# Mutations of a minibinder against RecU

The target was the Holliday junction resolvase RecU from Clostridia.

Target sequence: MRTGQANRGRPLEELIERAFAGLPGVQLFRQVNVWVPLKGGKRGAFPARGAPVDFVGAVHGVPVALECKEVAKGERFPLNGSRLPEKEVQAMKSFEEAGGRSFLLVAFWEPGLLAVYPFGTVEAEIASGSRSLSVEKGKMLSLSGENGVPAFNSLNLVKLLVECKAGDFGPSNA

Starting minibinder: SQSPLFEAFRKILIFYLAMMIQEADDPEEKKEFSSYVKILRSSGPSPDQLKKIFRRMVELAGGNDSLRQMAEAFMRLLSS

This is the structural model for those sequences.
Amino acid sequence: MRTGQANRGRPLEELIERAFAGLPGVQLFRQVNVWVPLKGGKRGAFPARGAPVDFVGAVHGVPVALECKEVAKGERFPLNGSRLPEKEVQAMKSFEEAGGRSFLLVAFWEPGLLAVYPFGTVEAEIASGSRSLSVEKGKMLSLSGENGVPAFNSLNLVKLLVECKAGDFGPSNA
Amino acid sequence: SQSPLFEAFRKILIFYLAMMIQEADDPEEKKEFSSYVKILRSSGPSPDQLKKIFRRMVELAGGNDSLRQMAEAFMRLLSS
Repeated sequence: MRTGQANRGRPLEELIERAFAGLPGVQLFRQVNVWVPLKGGKRGAFPARGAPVDFVGAVHGVPVALECKEVAKGERFPLNGSRLPEKEVQAMKSFEEAGGRSFLLVAFWEPGLLAVYPFGTVEAEIASGSRSLSVEKGKMLSLSGENGVPAFNSLNLVKLLVECKAGDFGPSNA
Repeated sequence: SQSPLFEAFRKILIFYLAMMIQEADDPEEKKEFSSYVKILRSSGPSPDQLKKIFRRMVELAGGNDSLRQMAEAFMRLLSS
């Protein structure tokens, strides 16, 4: 059987979960949406939607919320309700209001980049009327990009989550 | 205890309560959850208050296993 047959699962969420599993000082909890239908004919089930972000937890004592998105081709992530529903934007904003840090993580598979955006960057781009978010507006980590199972430096991501602030754009110049 | 991890979990709990307030249809539930946010933002919620709030949130979250796992981690922190 050929390797490399198009595998369109959700590798970023799984990559994040694996990269953080067992790291000291990192406790991330993957959110899942669960529908629980009520038995009988009563009013419909209360949808047991988890928080509308992919991960919530603590990284070295910093409360973080992560939303994971993927772009197969190109270097721009569309900022529309289909790709970034308002409930997800509101969840990231609510997490910030509770005192946490919210991030949008976008895997750009073609250029092999993981872009990390503090929520403040996403909010500013939406407010400016932009229809998409450039990879260059985020802090970028390299993805290895092998057989559709990319890898990135998990310690570099941890550092970004703890240190990255609203208004930080692009790669830092060392 | 006011460890950085304890404070992070307090903020995470406030976030979950805010989501539950937004989604609740029942005014009594909105009032209940709002009272929990007030307690959590106060200067000294007791460990027993925190345990009660967490257990109530887990009961209401249904199949949200991540909230249960977080509650277990938080309870271990409170026990140390």

All structures and binding effects described here came from computation rather than measurement.

## P4E

Judged against the starting design, the first baseline, the P4E mutant's predicted hold on the target was neither firmer nor looser. Pro4, in binder helix 1, had grazed target Gly61, and glutamate only brushed His60 and Gly61, suggesting a peripheral position. Binder Phe9 gained packing on target Phe29, while binder Lys11 lost target Ala98. The baseline was retained.

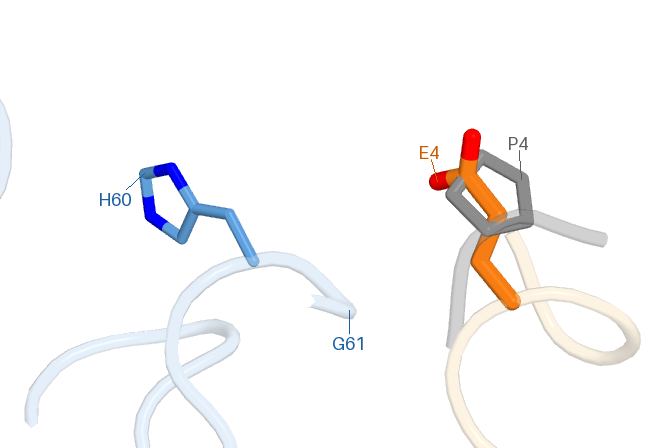
P4E beside target His60 and Gly61, with the old side chain gray, the new one orange and target residues blue. The close-ups each come from a single predicted structure, whose polar contacts are dashed; only those that persist from model to model count as bonds in the text.

## F15I, N64F, S66L and Q69V

This mutant looked like a far worse binder in the prediction and was discarded. No reliable complex emerged. Binder Phe15 had packed against target Ser94 and Phe95, while Ser66, in helix 4, had touched target Phe29 and hydrogen-bonded to the Arg30 backbone. Binder Asn64 and Gln69 had been marginal. Isoleucine lacks the ring and leucine the hydroxyl, but neither loss could be blamed individually.

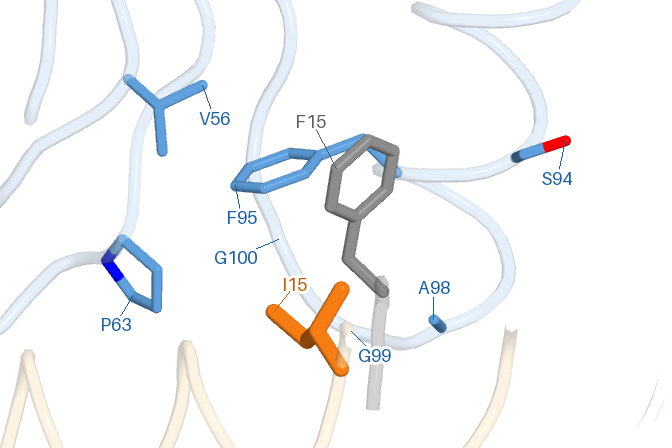
F15I with target residues including Ser94, Phe95 and Ala98.

## L5V and F9Y

These mutations seemed to do nothing for predicted binding and were not kept. In binder helix 1, Val5 retained only a glancing contact with target Gly61. Tyr9 packed on target Phe29 and Ala58, which phenylalanine had merely skimmed, and binder Glu29 and Phe33 reached target Leu38. The added contacts brought no net benefit.

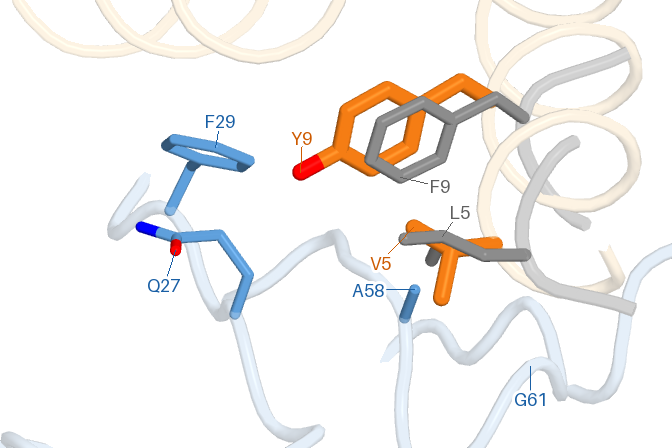
L5V and F9Y near target Gln27, Phe29, Ala58 and Gly61.

## A8Y, F15L, S66G and A73G

The likely result was much worse binding, and the baseline stood. The mutant could not be placed with confidence. Tyrosine may have been too bulky where binder Ala8 met target Pro63, the Phe15 ring was again removed, and two glycines could have destabilized helix 4 opposite target Phe29. These possibilities were not separated.

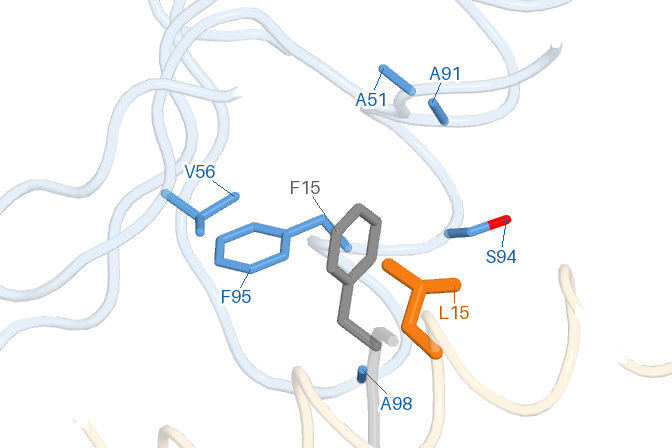
F15L with target residues including Val56, Ser94 and Phe95.

## I12V and R41H

Relative to the baseline, this pair conferred greatly diminished predicted binding and was dropped. No dependable binding geometry was found. Binder Ile12 had sat against target Val56, Gly57, Pro63 and Phe95, whereas Arg41, in helix 2, had scarcely reached target Glu97. Shortening Ile12 was the likelier cause, though unproven by this pair.

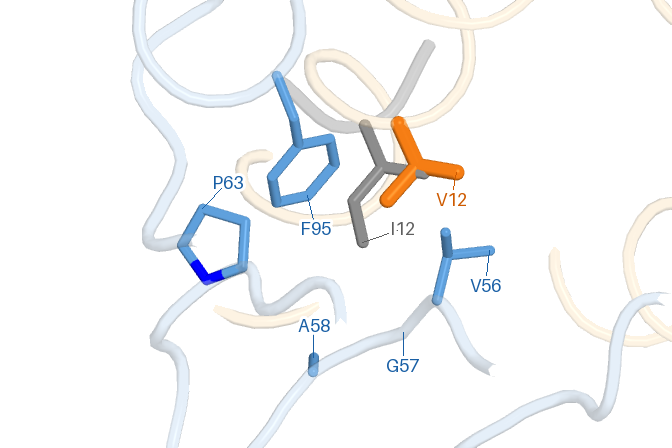
I12V among target Val56, Gly57, Ala58, Pro63 and Phe95.

## P4Y

The P4Y mutant's modelled hold was looser than the baseline's, and it was set aside. Tyrosine packed on target Gly61 where proline had only grazed it. Binder Lys11 lost target Ala98, but that had also happened harmlessly with P4E, so the contacts did not explain the decline.

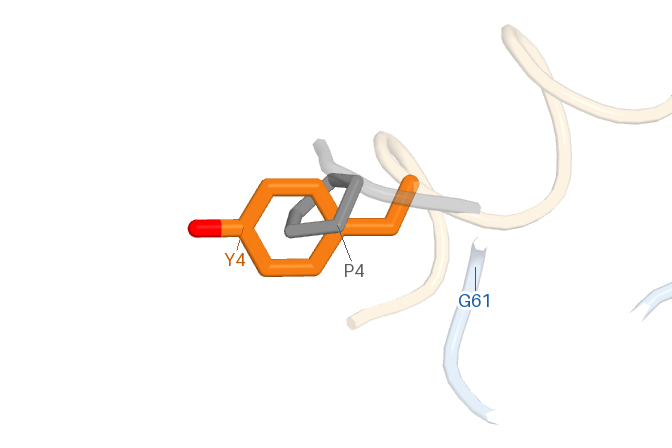
P4Y beside target Gly61.

## I12L

The I12L mutant looked like a far worse binder computationally and was rejected. It yielded no trustworthy pose. Leucine matches isoleucine in size and hydrophobicity but branches farther from the backbone. Together with the I12V mutant, this suggested that the patch around target Val56 and Phe95 required both the length and the shape of isoleucine.

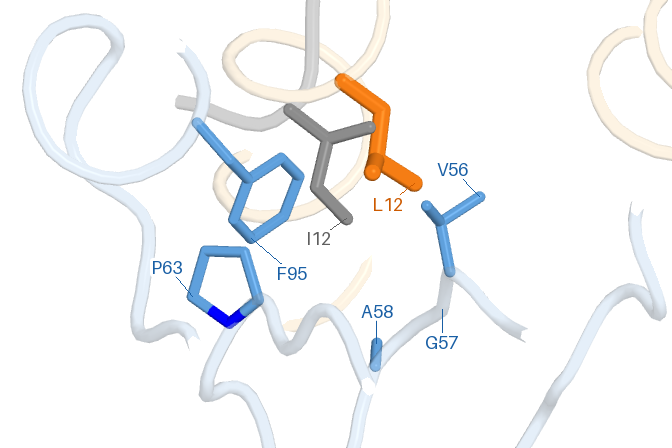
I12L among target Val56, Gly57, Ala58, Pro63 and Phe95.

## E7D and A24T

These mutations seemed to help predicted binding, and both entered the baseline. Binder position 7 made no stable contact with either acid. Thr24, in a binder loop, packed on target Leu38, which alanine had not reached. The pose shifted, bringing binder Phe9 onto target Phe29 and letting binder Glu29 pack on target Lys39 and hydrogen-bond to its backbone. Better engagement of this target loop was a plausible explanation, although neither mutation was tested alone.

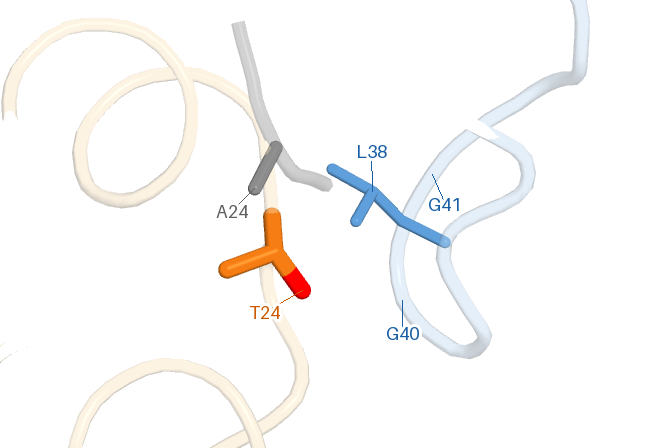
A24T near target Leu38, Gly40 and Gly41.

## P4E

On the new baseline, the likely outcome of P4E was no change in binding, and it was not adopted. Glutamate again lay loosely beside target His60 and Gly61, apparently without a partner for its charge.

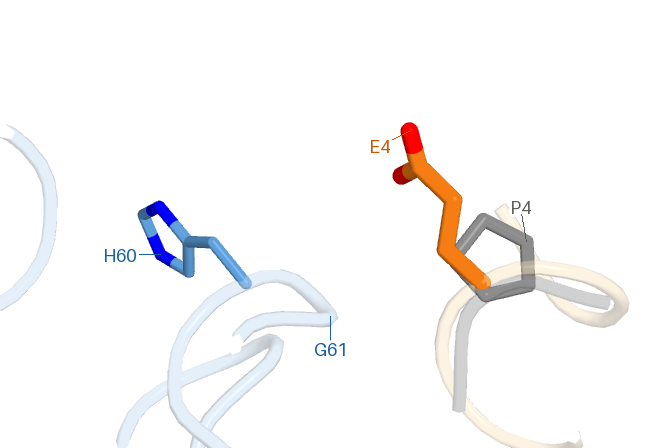
P4E next to target His60 and Gly61.

## K11M, E23N, T24L and D25S

Compared with the baseline, this set conferred sharply diminished predicted binding and was discarded. Binder Met11 packed on target Pro63, Phe95 and Ala98, where lysine had met Ala98 and Gly99. Binder position 23 moved from target Phe46 to Val36, Leu24 gave up Leu38, and Ser25 lost a faint contact with Gly40. The pose shifted, costing binder Ile14 its contact with target Ala98 and binder Glu29 its hydrogen bond. A disturbed grip on the target loop may have contributed.

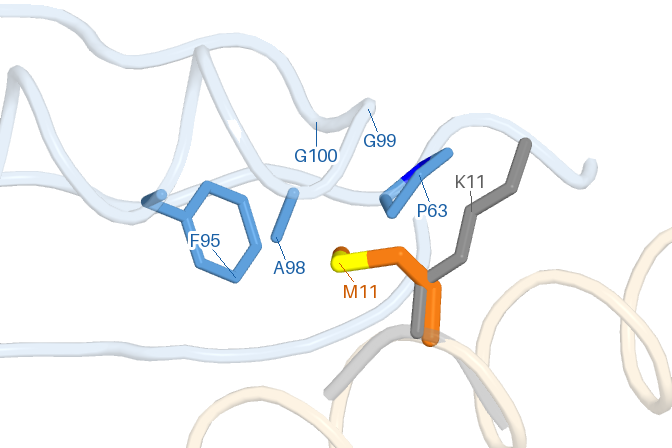
K11M with target residues including Pro63, Phe95, Ala98 and Gly99.

## M20L and R41N

The mutant's computed hold was looser, so the baseline remained. Binder Leu20 packed on target Leu38 and Phe46 instead of Val36, and the shorter Asn41 no longer approached target Glu97. Binder Tyr16 gained target Val56 and binder Ser66 hydrogen-bonded to target Gln31, but binder Asn64 lost its bond to the target Asn33 backbone. This mixed exchange pointed to no single cause.

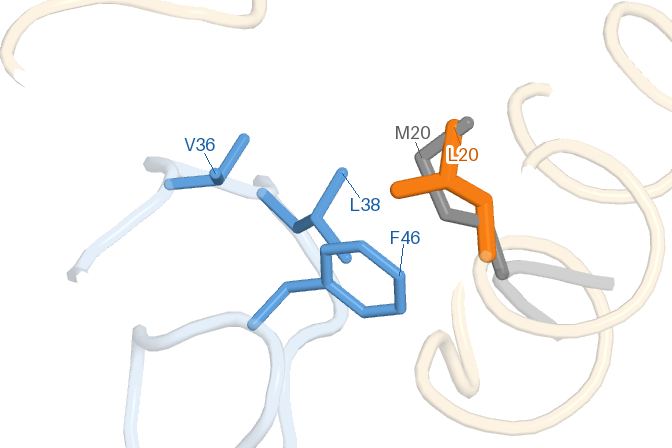
M20L near target Val36, Leu38 and Phe46.

## F9Y, A18M, E23A and M70I

This mutant looked like a better binder in the model and became the baseline. Met18, in binder helix 1, reached target Ala98, where alanine had made no lasting contact. Binder Tyr9 kept target Phe29 but not Gln27, Ile70 kept Phe29, and Ala23 kept Phe46. Binder Met20 added target Leu38, while binder Asn64 lost its bond to target Asn33. Extra nonpolar packing and removal of a charge beside Phe46 may have helped, but the credit could not be divided.

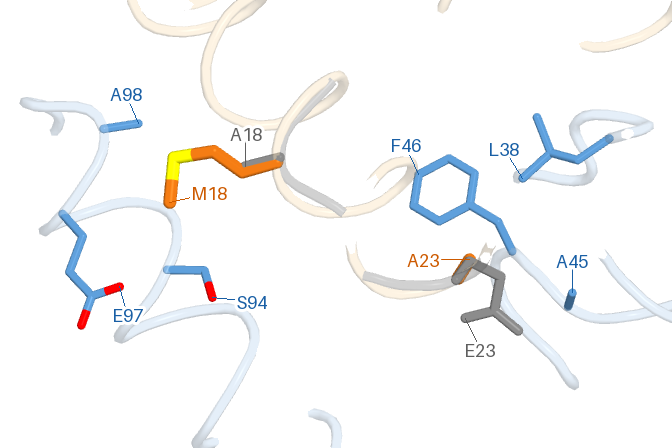
A18M and E23A with target residues including Phe46, Ser94 and Ala98.

## P4E, Y16H, Q49R and N64L

These mutations seemed to leave predicted binding unchanged and were not carried forward. Binder His16 preserved tyrosine's hydrogen bond to target Gln31, Glu4 loosened the contact with Gly61, and Arg49 stayed off the interface. Binder position 64 exchanged target Val34 for Trp35. Binder Phe15 gained target Val53, Val56 and Ala91, perhaps offsetting the loss of binder Met20's packing and Ser66's bond to target Arg30.

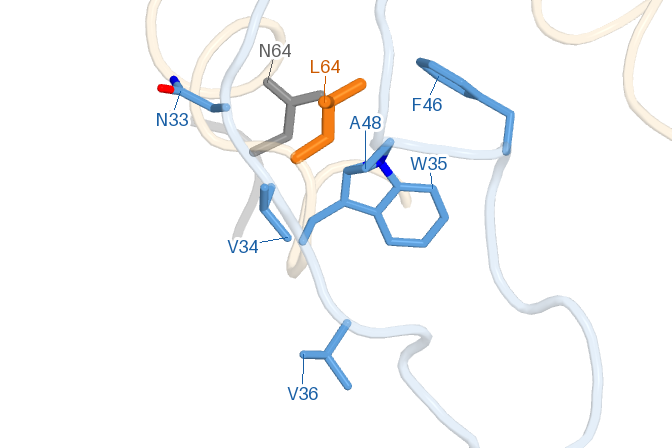
N64L with target residues including Asn33, Val34 and Trp35.

## L5A and I14V

Binding was likely worse, and the baseline was kept. Both mutations trimmed binder helix 1. Ala5 lost the packing that leucine now made on target Gln27, while Val14 still met Ala98. Binder Met20 also lost target Val36. Reduced nonpolar coverage was a reasonable explanation, though position 5 had earlier tolerated valine alongside F9Y.

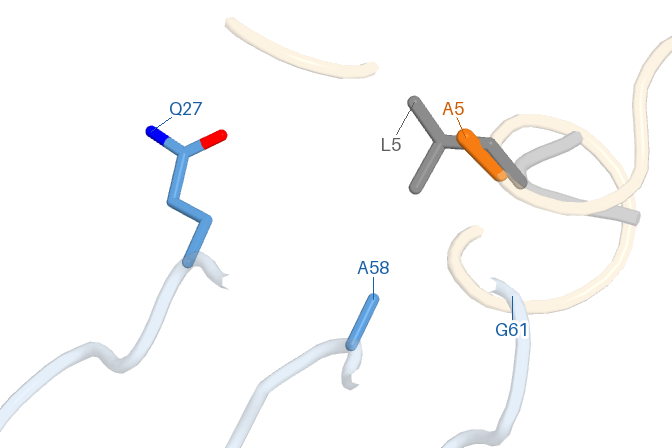
L5A near target Gln27, Ala58 and Gly61.

## A8L, K11R, M18I and Q69M

Against the baseline, this combination conferred diminished predicted binding and was dropped. Binder Arg11 hydrogen-bonded to the target Ala98 backbone, Ile18 added Ser94 and Glu97, and Met69 kept Phe29. However, binder Leu8 lay on target Gly57 and Ala58 instead of Pro63, and binder Ile12 traded Gly57 and Phe95 for Phe29. Binder Phe15 gained packing, while Ser66 lost its bond to target Arg30. The larger residue at position 8 may have displaced Ile12, outweighing the new contacts.

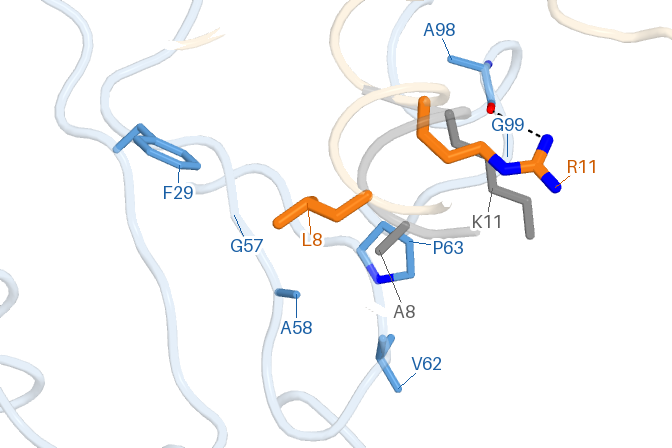
A8L and K11R with target residues including Gly57, Ala58, Pro63 and Ala98.

## L40A

The L40A mutant's predicted hold was firmer, and it became the baseline. Neither residue at this position in binder helix 2 made steady contact with the target. Binder Ala73 gained target Phe29, while binder Glu29 lost target Leu38 and binder Ser66 lost its bond to target Arg30. The benefit was presumably indirect, perhaps through repacking of the binder's helices.

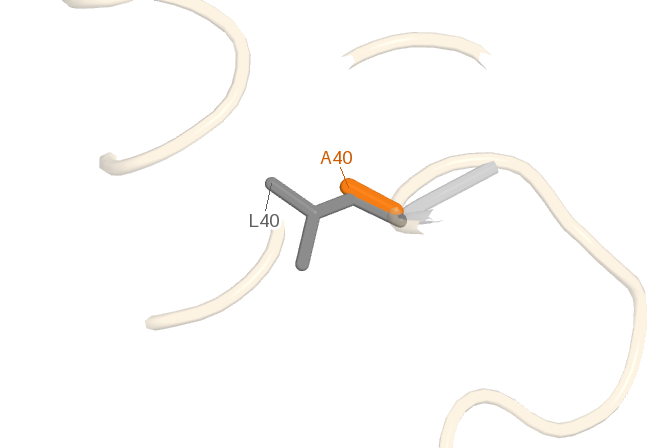
L40A, with no target residue close enough to be drawn.

## The final design and the target's preferences

The best design carried E7D, F9Y, A18M, E23A, A24T, L40A and M70I. It was predicted to bind far better than the starting design, with a confidently modelled interface.

Final sequence: SQSPLFDAYRKILIFYLMMMIQATDDPEEKKEFSSYVKIARSSGPSPDQLKKIFRRMVELAGGNDSLRQIAEAFMRLLSS

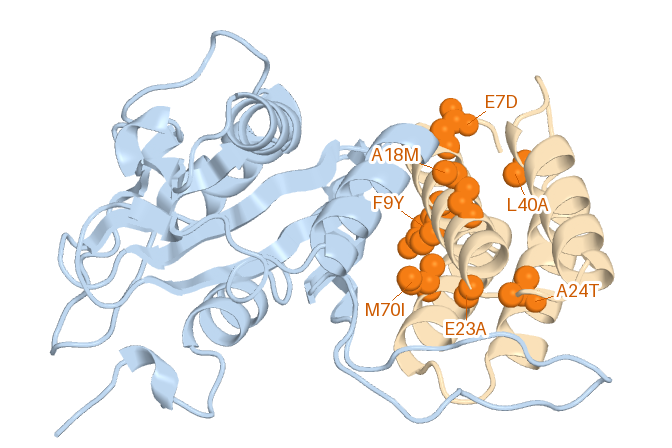
The final complex, with the target pale blue, the binder pale orange and side chains differing from the start shown as orange spheres.

The predictions favored an interface built on binder helix 1. The clearest requirement was isoleucine at position 12, against target Val56, Gly57 and Phe95. Around it, the best design kept a small Ala8 on target Pro63, an aromatic Phe15 on Ser94 and Phe95, and the long or nonpolar side chains of Lys11, Ile14 and Met18 over Ala98. Binder Leu5 and Met19 covered target Gln27 and Pro52. Position 16 supplied a hydrogen bond to target Gln31, which either tyrosine or histidine could make.

In binder helix 4, Gln69, Ile70 and Ala73 packed on target Phe29, and the small polar Ser66 bonded to Gln31. From helix 2, binder Glu29 met target Lys39 and binder Arg41 bonded to the target Glu97 backbone.

The predictions argued against leucine at binder position 12, tyrosine at position 4 and a return to leucine at position 40. With less certainty, because the mutations came in groups, they also disfavored shortening Ile12, enlarging Ala8, removing the Phe15 ring, replacing Arg41 and placing glycines in helix 4.